Point mutations in a nanobody directed at a Streptomyces monooxygenase

The target was a monooxygenase from Streptomyces: MTAIFANTLTLKDPENQEAAKDLEETITEAGAFMQRQPGFRSFRLVRSPKTPESYLIYAEWDDVQVLEAAIAQPDVRTRAAHVRELTQGAPKIYEVVAQADLPA

The starting binder was a nanobody, numbered sequentially along its chain: EVQLVESGGGLVQPGGSLRLSCAASGFTGSIRQAGWFRQAPGQEREFVALIFLSSGFTDYEDSAKGRFTISRDNAKNTVYLQMNSLKPEDTGVYFCAANERLSALRNDYDYWGQGTQVTVSS

In silico complex, binder last:
């Protein structure tokens, strides 16, 4: 069953532009590793246009087991620790219960 | 208007070295990410290397690891590819690519240069 990783992130220091760039690059580095892992489908890092200190990671995986295996990797765990230095987060794993996609 | 201009290509012997440059101009925002690609005759364009311009994070395709180094000079708006231990298989047109956004995907670039020819032969 398709699994979703979601993490709502708020920068601890919203005025620090270097921290925002660091966060964005750190998450993208983790994403570059993740996209090569078994069961990866997609990810996005998004930012609120009205509250730009607020970000969301949203990623799709084939199932919970492959997602959990990927986030347990040392490179990902190191990046996750750095993300926690910069943000308050709320990571959660979900299973898809309903969806609609436009035809390819 | 946005331009990426590659230079530094040429003819070298196997085992030789070349340094490619990619000069960027015309961007309204900061370049966040750059990469190098190569295309041999009759083949698809292949990923070679990427760099994130703020942190300096790099990633390489397997055959480039240990031989090629991507780097940047943010003050000059220029990205480099140092190519050492060149092999005939490295022959092709080398393209610079760049984004004002980040992407984890190796082939996801908005802007491309025209390419510079690299030929490795005796």
């Amino acid at each position: 069953m398709t699994a979703i990783f979601a993490n709502t992130l708020t920068l601890k220091d919203p005025e620090n532009q270097e921290a925002a760039k660091d966060l964005e690059e750190t998450i993208t580095e983790a994403g570059a590793f993740m996209q090569r892992q078994p069961g990866f489908r997609s990810f996005r890092l998004v930012r609120s246009p009205k509250t730009p200190e607020s970000y969301l990671i949203y990623a799709e995986w084939d199932d919970v087991q492959v997602l959990e295996a990927a986030i347990a990797q040392p490179d990902v765990r190191t990046r996750a620790a750095h993300v926690r230095e910069l943000t308050q987060g709320a990571p959660k794993i979900y299973e898809v219960v309903a969806q609609a996609d436009l035809p390819a | 208007e946005v331009q990426l201009v590659e230079s530094g290509g040429g003819l070298v012997q196997p085992g030789g070295s070349l340094r490619l440059s990619c000069a960027a101009s015309g961007f309204t925002g900061s370049i966040r990410q750059a990469g190098w690609f190569r295309q041999a005759p009759g083949q698809e364009r292949e990923f070679v290397a990427l760099i994130f311009l703020s942190s300096g994070f790099t990633d390489y395709e397997d055959s480039a690891k240990g031989r090629f180094t991507i780097s940047r000079d943010n003050a000059k708006n220029t990205v480099y590819l140092q190519m050492n231990s060149l092999k005939p298989e490295d022959t092709g047109v080398y393209f610079c690519a760049a984004n004002e956004r980040l992407s984890a995907l190796r082939n996801d670039y908005d802007y491309w240069g025209q390419g510079t020819q690299v030929t490795v032969s005796s």

All structures and binding changes described here were predicted by a computational model, not measured.

The first mutant, A104G, altered a CDR3 alanine of the binder that lay against target G31 and A32 and made a backbone hydrogen bond to Q35. The binder bearing A104G was predicted to bind less well than the starting design. It could not be placed reliably on the target, but losing the methyl group may have reduced packing and loosened the loop.

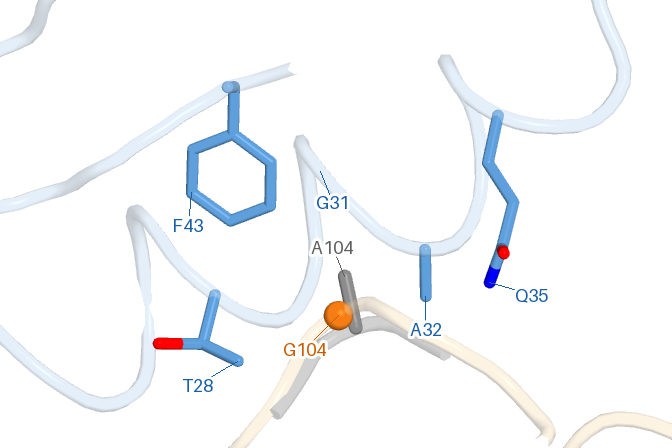
A104G near target T28, G31, A32 and Q35, with the old side chain in gray, the new one in orange and target residues in blue. The close-ups each come from a single predicted structure, whose polar contacts are dashed; some don't hold up in repeat predictions, and the text doesn't count them.

L105R replaced a CDR3 leucine that only grazed target Q35. This variant bound better in the model and became the current lead. The arginine also only grazed Q35, so its own contacts did not explain the gain. Elsewhere, binder S54 and S55 lost their hydrogen bonds to target E25, S55 gained one to target E29, and binder F57 settled against target A32.

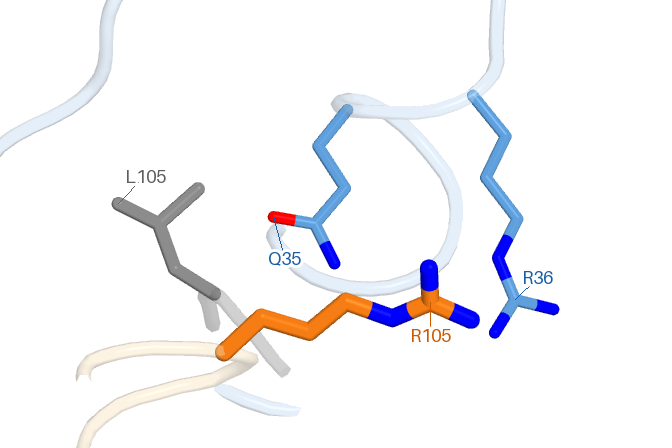
L105R beside target Q35 and R36.

D59W replaced a CDR2 aspartate that formed a salt bridge with target R36. With D59W present, predicted binding stayed about level with the current lead, and the mutation was not kept. The tryptophan lay against target A32, F33 and R36, while binder F57 reached F33 and binder S55 lost its bond to target E29. The added packing may have offset the lost polar contacts.

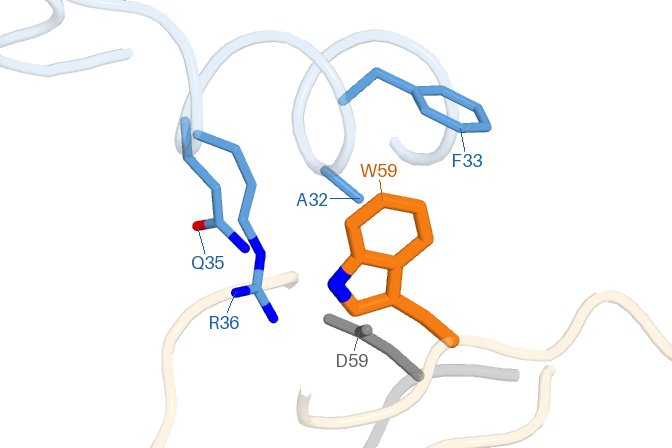
D59W with target A32, F33, Q35 and R36.

R105W exchanged the binder arginine at the edge of target Q35 for tryptophan. The result was weaker predicted binding. The ring made little contact with Q35, and although binder S55 regained its bonds to target E25, binder F57 left target A32. A large hydrophobic group probably had little to bury itself against here.

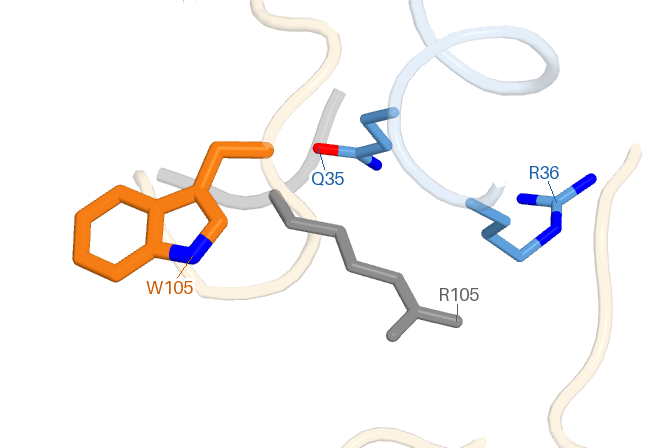
R105W beside target Q35 and R36.

R32A shortened the CDR1 arginine that formed salt bridges with target E24 and E25. The mutation weakened the modelled interaction. Alanine made no stable target contact, and binder L102 lost its packing against target E24, although binder F57 gained contact with target R79. Loss of charge pairing with this acidic helix was the likely cause.

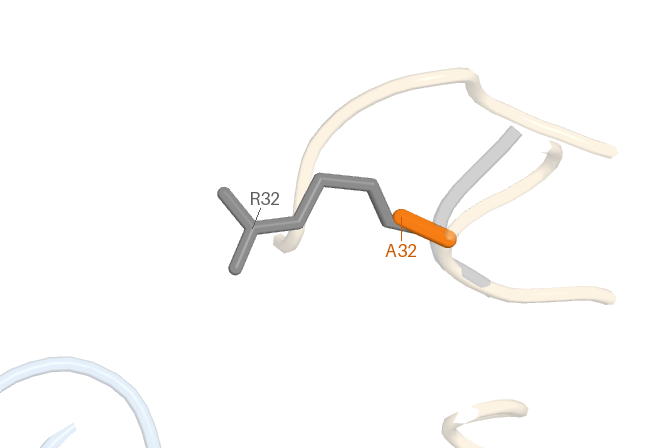
R32A, with the old binder superimposed on the new pose and no target residue near enough to be drawn.

F52W enlarged the CDR2 phenylalanine that rested on target T28 and E29. In this mutant, the binder's computed hold on the target was far weaker. No reliable binding arrangement emerged, possibly because the larger ring did not fit against the helix.

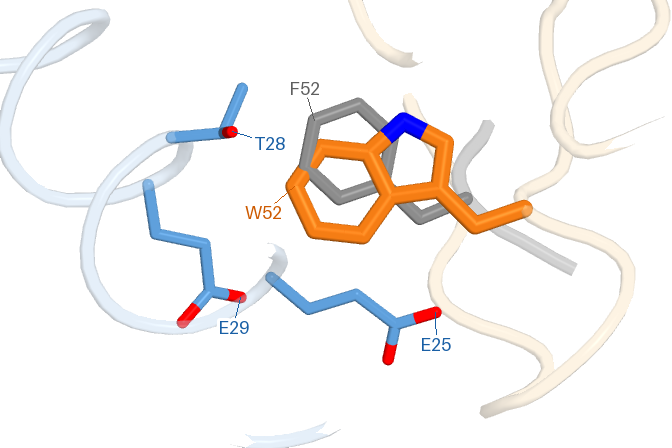
F52W with target E25, T28 and E29.

S55R replaced the CDR2 serine that was hydrogen-bonded to target E29. The binder bearing S55R was predicted to bind about as well as the current lead, so serine stayed. The arginine formed salt bridges with target D22 and E29 and lay along D22 and E25, and both it and binder S54 made backbone hydrogen bonds to E25. The cost of ordering and desolvating a long side chain may have cancelled these gains.

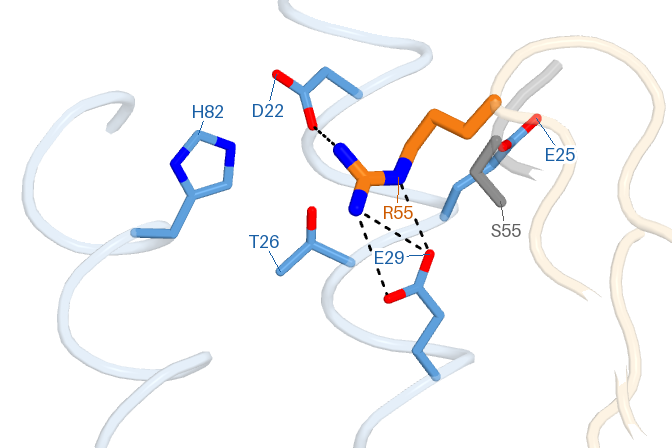
S55R among target D22, E25, T26, E29 and H82.

R32K put lysine in place of the binder arginine paired with target E24 and E25. This variant bound far worse in the model, and its position on the target was uncertain. Positive charge alone appeared insufficient, suggesting a need for the reach and hydrogen-bonding geometry of arginine, though this did not explain why lysine fared worse than alanine.

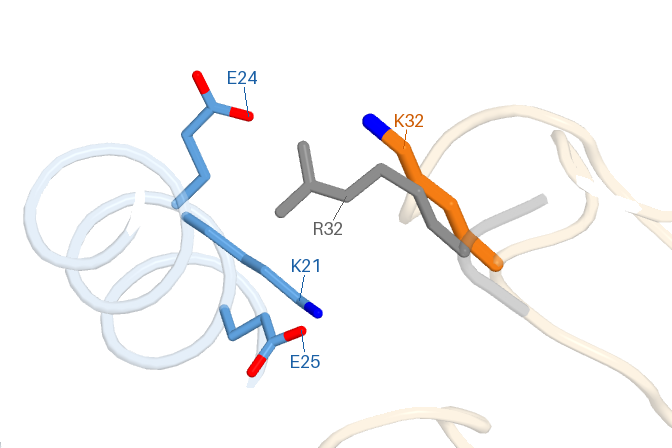
R32K near target K21, E24 and E25.

R105N replaced the binder arginine that brushed target Q35. With asparagine present, the predicted hold tightened, and this mutant became the current lead. N105 formed a hydrogen bond to Q35, plausibly because its short amide side chain suited the spacing. Binder S54 and S55 recovered their bonds to target E25, while the contacts of binder S55 with target E29 and binder F57 with target A32 were lost.

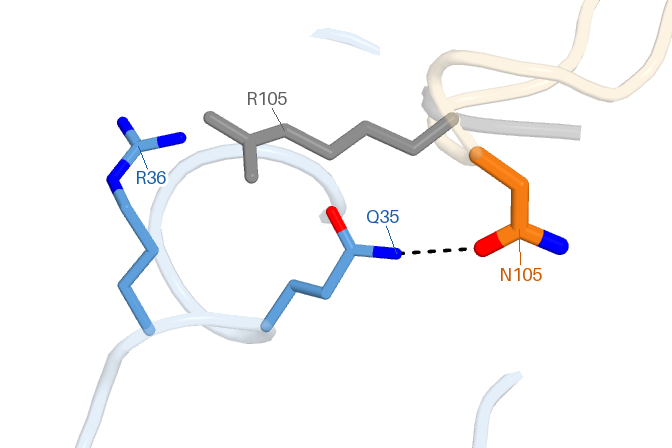
R105N beside target Q35 and R36.

F52L changed the binder phenylalanine that now covered target E25, T28 and E29. Predicted binding came out about the same, and phenylalanine was retained. Leucine kept the contacts with E25 and T28, suggesting that a moderately sized hydrophobic group could serve without being aromatic.

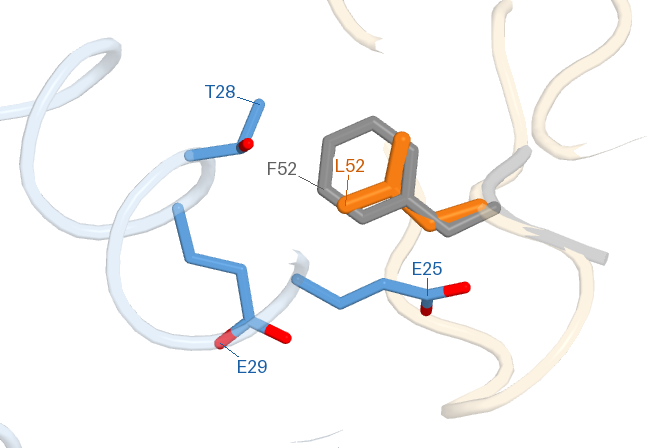
F52L with target E25, T28 and E29.

S55D replaced the binder serine that made backbone and side-chain hydrogen bonds to target E25. The mutation greatly weakened the computed interaction and left no dependable model of the complex. A carboxylate here was probably repelled by target E25 and E29.

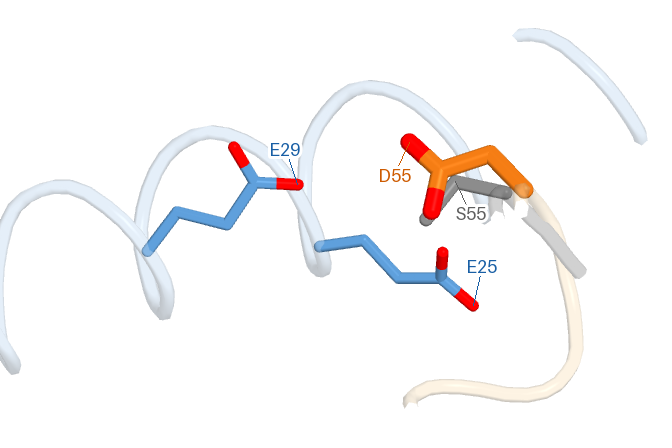
S55D near target E25 and E29, with the mutant superimposed on the earlier design's pose.

N105S shortened the binder asparagine that was hydrogen-bonded to target Q35. In this mutant, the predicted hold was weaker. Serine scarcely reached Q35, and the lost bond apparently outweighed the contacts that binder A104 gained, which were packing against target G31 and a backbone hydrogen bond to Q35.

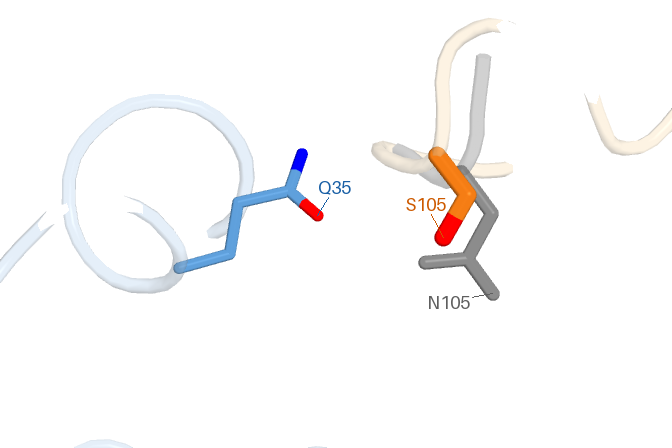
N105S beside target Q35.

A104H enlarged the binder alanine that sat against target A32. The binder bearing A104H was predicted to bind less well than the current lead. Histidine formed hydrogen bonds to the backbone of target T28 and A32 and pressed against A32 and Q35, while binder S55 and F57 gained contacts with target E29 and A32, respectively. However, binder S54 and N105 lost their bonds to target E25 and Q35, so accommodating the ring may have cost more than it returned.

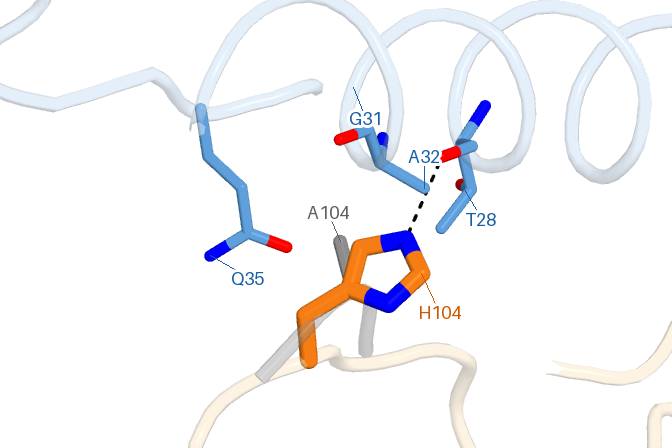
A104H with target T28, G31, A32 and Q35.

R106Q neutralized a CDR3 arginine that lay close to the like charge of target R36. This variant bound far worse in the model. Glutamine made no lasting target contact, and binder S54 and S55 lost their hydrogen bonds to target E25. The local contacts did not explain the drop, though the arginine may have supported the loop's shape or its attraction to a mostly acidic site.

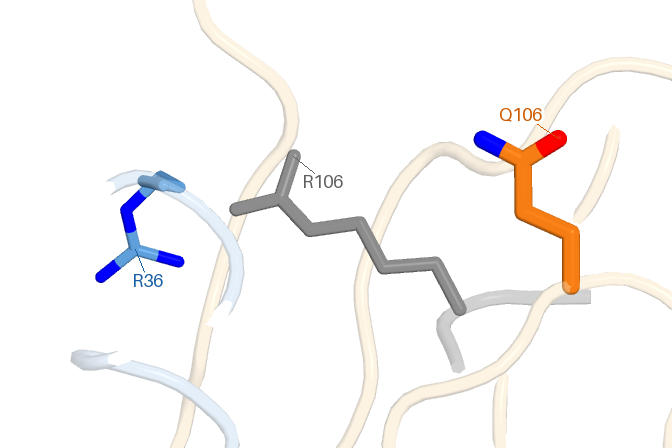
R106Q near target R36.

S54R replaced a CDR2 serine that made a backbone hydrogen bond to target E25. With S54R present, the modelled hold tightened, and the mutant became the current lead. The arginine formed salt bridges with target E18 and E25 and lay along K21 and E25, so charge complementarity was the likely source of the gain. Binder S55 switched from target E25 to E29, binder F57 returned to target A32, and binder N105 lost its bond to target Q35.

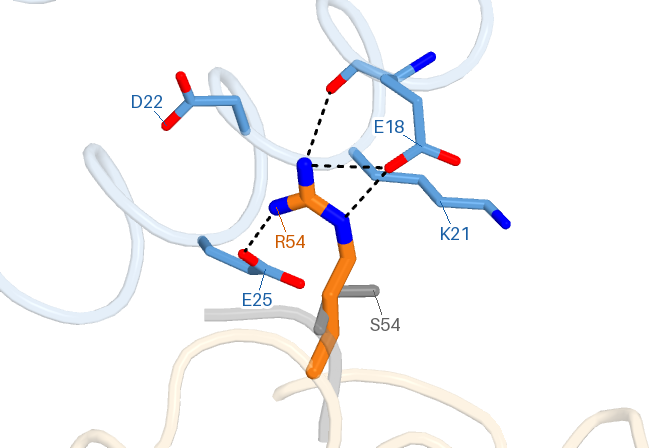
S54R among target E18, K21, D22 and E25.

A104Q changed the binder alanine that now touched target A32 and made a backbone hydrogen bond to Q35. Predicted binding was about the same, and alanine was kept. Glutamine preserved these contacts, added packing against target G31 and Q35, and bonded to the backbone of target T28. Its flexibility may have let it fit where histidine was awkward, at an ordering cost that absorbed the benefit.

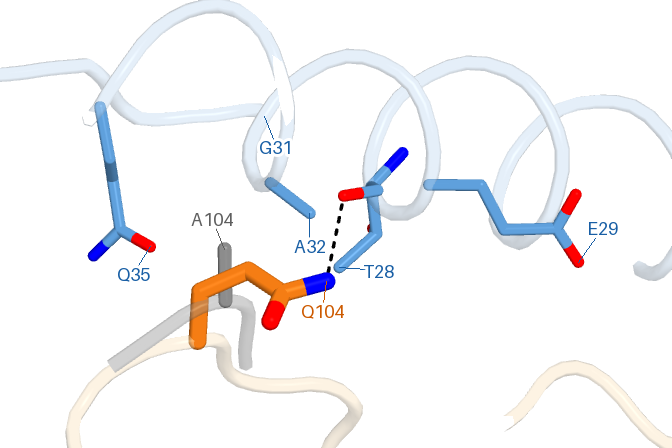
A104Q with target T28, E29, G31, A32 and Q35.

F52R put a charged side chain in place of the binder phenylalanine lying on target T28 and E29. The mutation severely weakened the predicted interaction. Arginine hardly touched either residue, and binder S55, F57 and D59 lost their respective contacts with target E29, A32 and R36, although binder N105 regained its bond to target Q35. Despite the acidic surroundings, this position appeared to need hydrophobic packing.

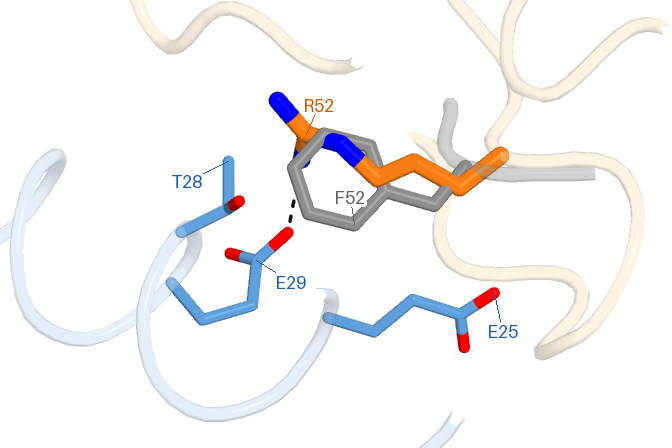
F52R with target E25, T28 and E29.

N105S was tested again, now in a lead that carried R54 and whose N105 only skimmed target Q35. In this mutant, the computed hold was essentially unchanged, and asparagine stayed. Serine likewise made only marginal contact with Q35. The mutation probably cost little this time because there was no hydrogen bond to lose.

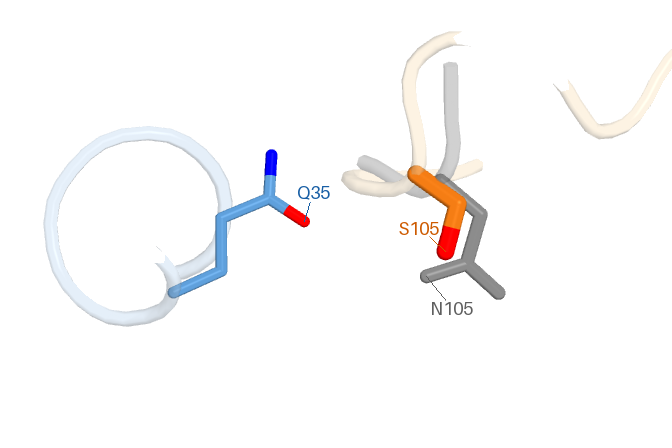
N105S beside target Q35 in the binder carrying R54.

The best design overall was S54R+L105N relative to the start. It was predicted to bind far better than the starting binder, and its interface was modelled with moderate confidence.

Its sequence was: EVQLVESGGGLVQPGGSLRLSCAASGFTGSIRQAGWFRQAPGQEREFVALIFLRSGFTDYEDSAKGRFTISRDNAKNTVYLQMNSLKPEDTGVYFCAANERLSANRNDYDYWGQGTQVTVSS

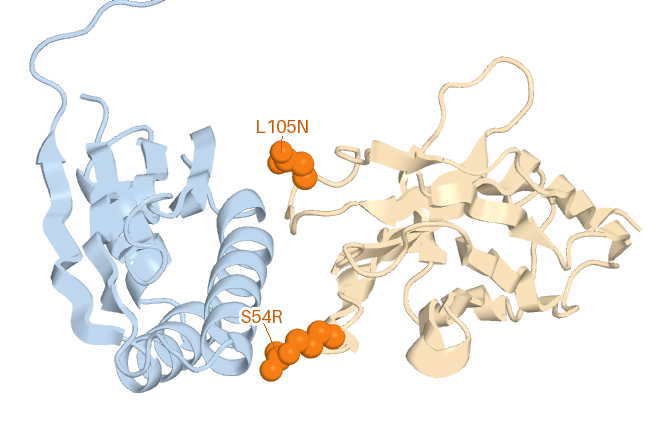
The final complex, with the target in pale blue, the binder in pale orange and the side chains changed by S54R+L105N as orange spheres.

Overall, the predictions favored a binder that met the target's acidic helical face with well-placed arginines around a compact hydrophobic patch. Binder R32 paired with target E24, and binder R54 with target E18 and E25. Binder F52, F57 and L102 together covered target E24, E25, T28, E29 and A32, although of these only F52 was varied, and it accepted leucine. Serine or arginine served at binder position 55, aspartate or tryptophan at 59, and alanine or glutamine at 104. Asparagine was favored at 105, though serine matched it once R54 was present.

The predictions argued against replacing binder R32, even with lysine, and against changing binder R106 to glutamine despite its closeness to target R36. On the binder they also disfavored tryptophan or arginine at 52, aspartate at 55, glycine or histidine at 104, and large hydrophobic side chains at 105.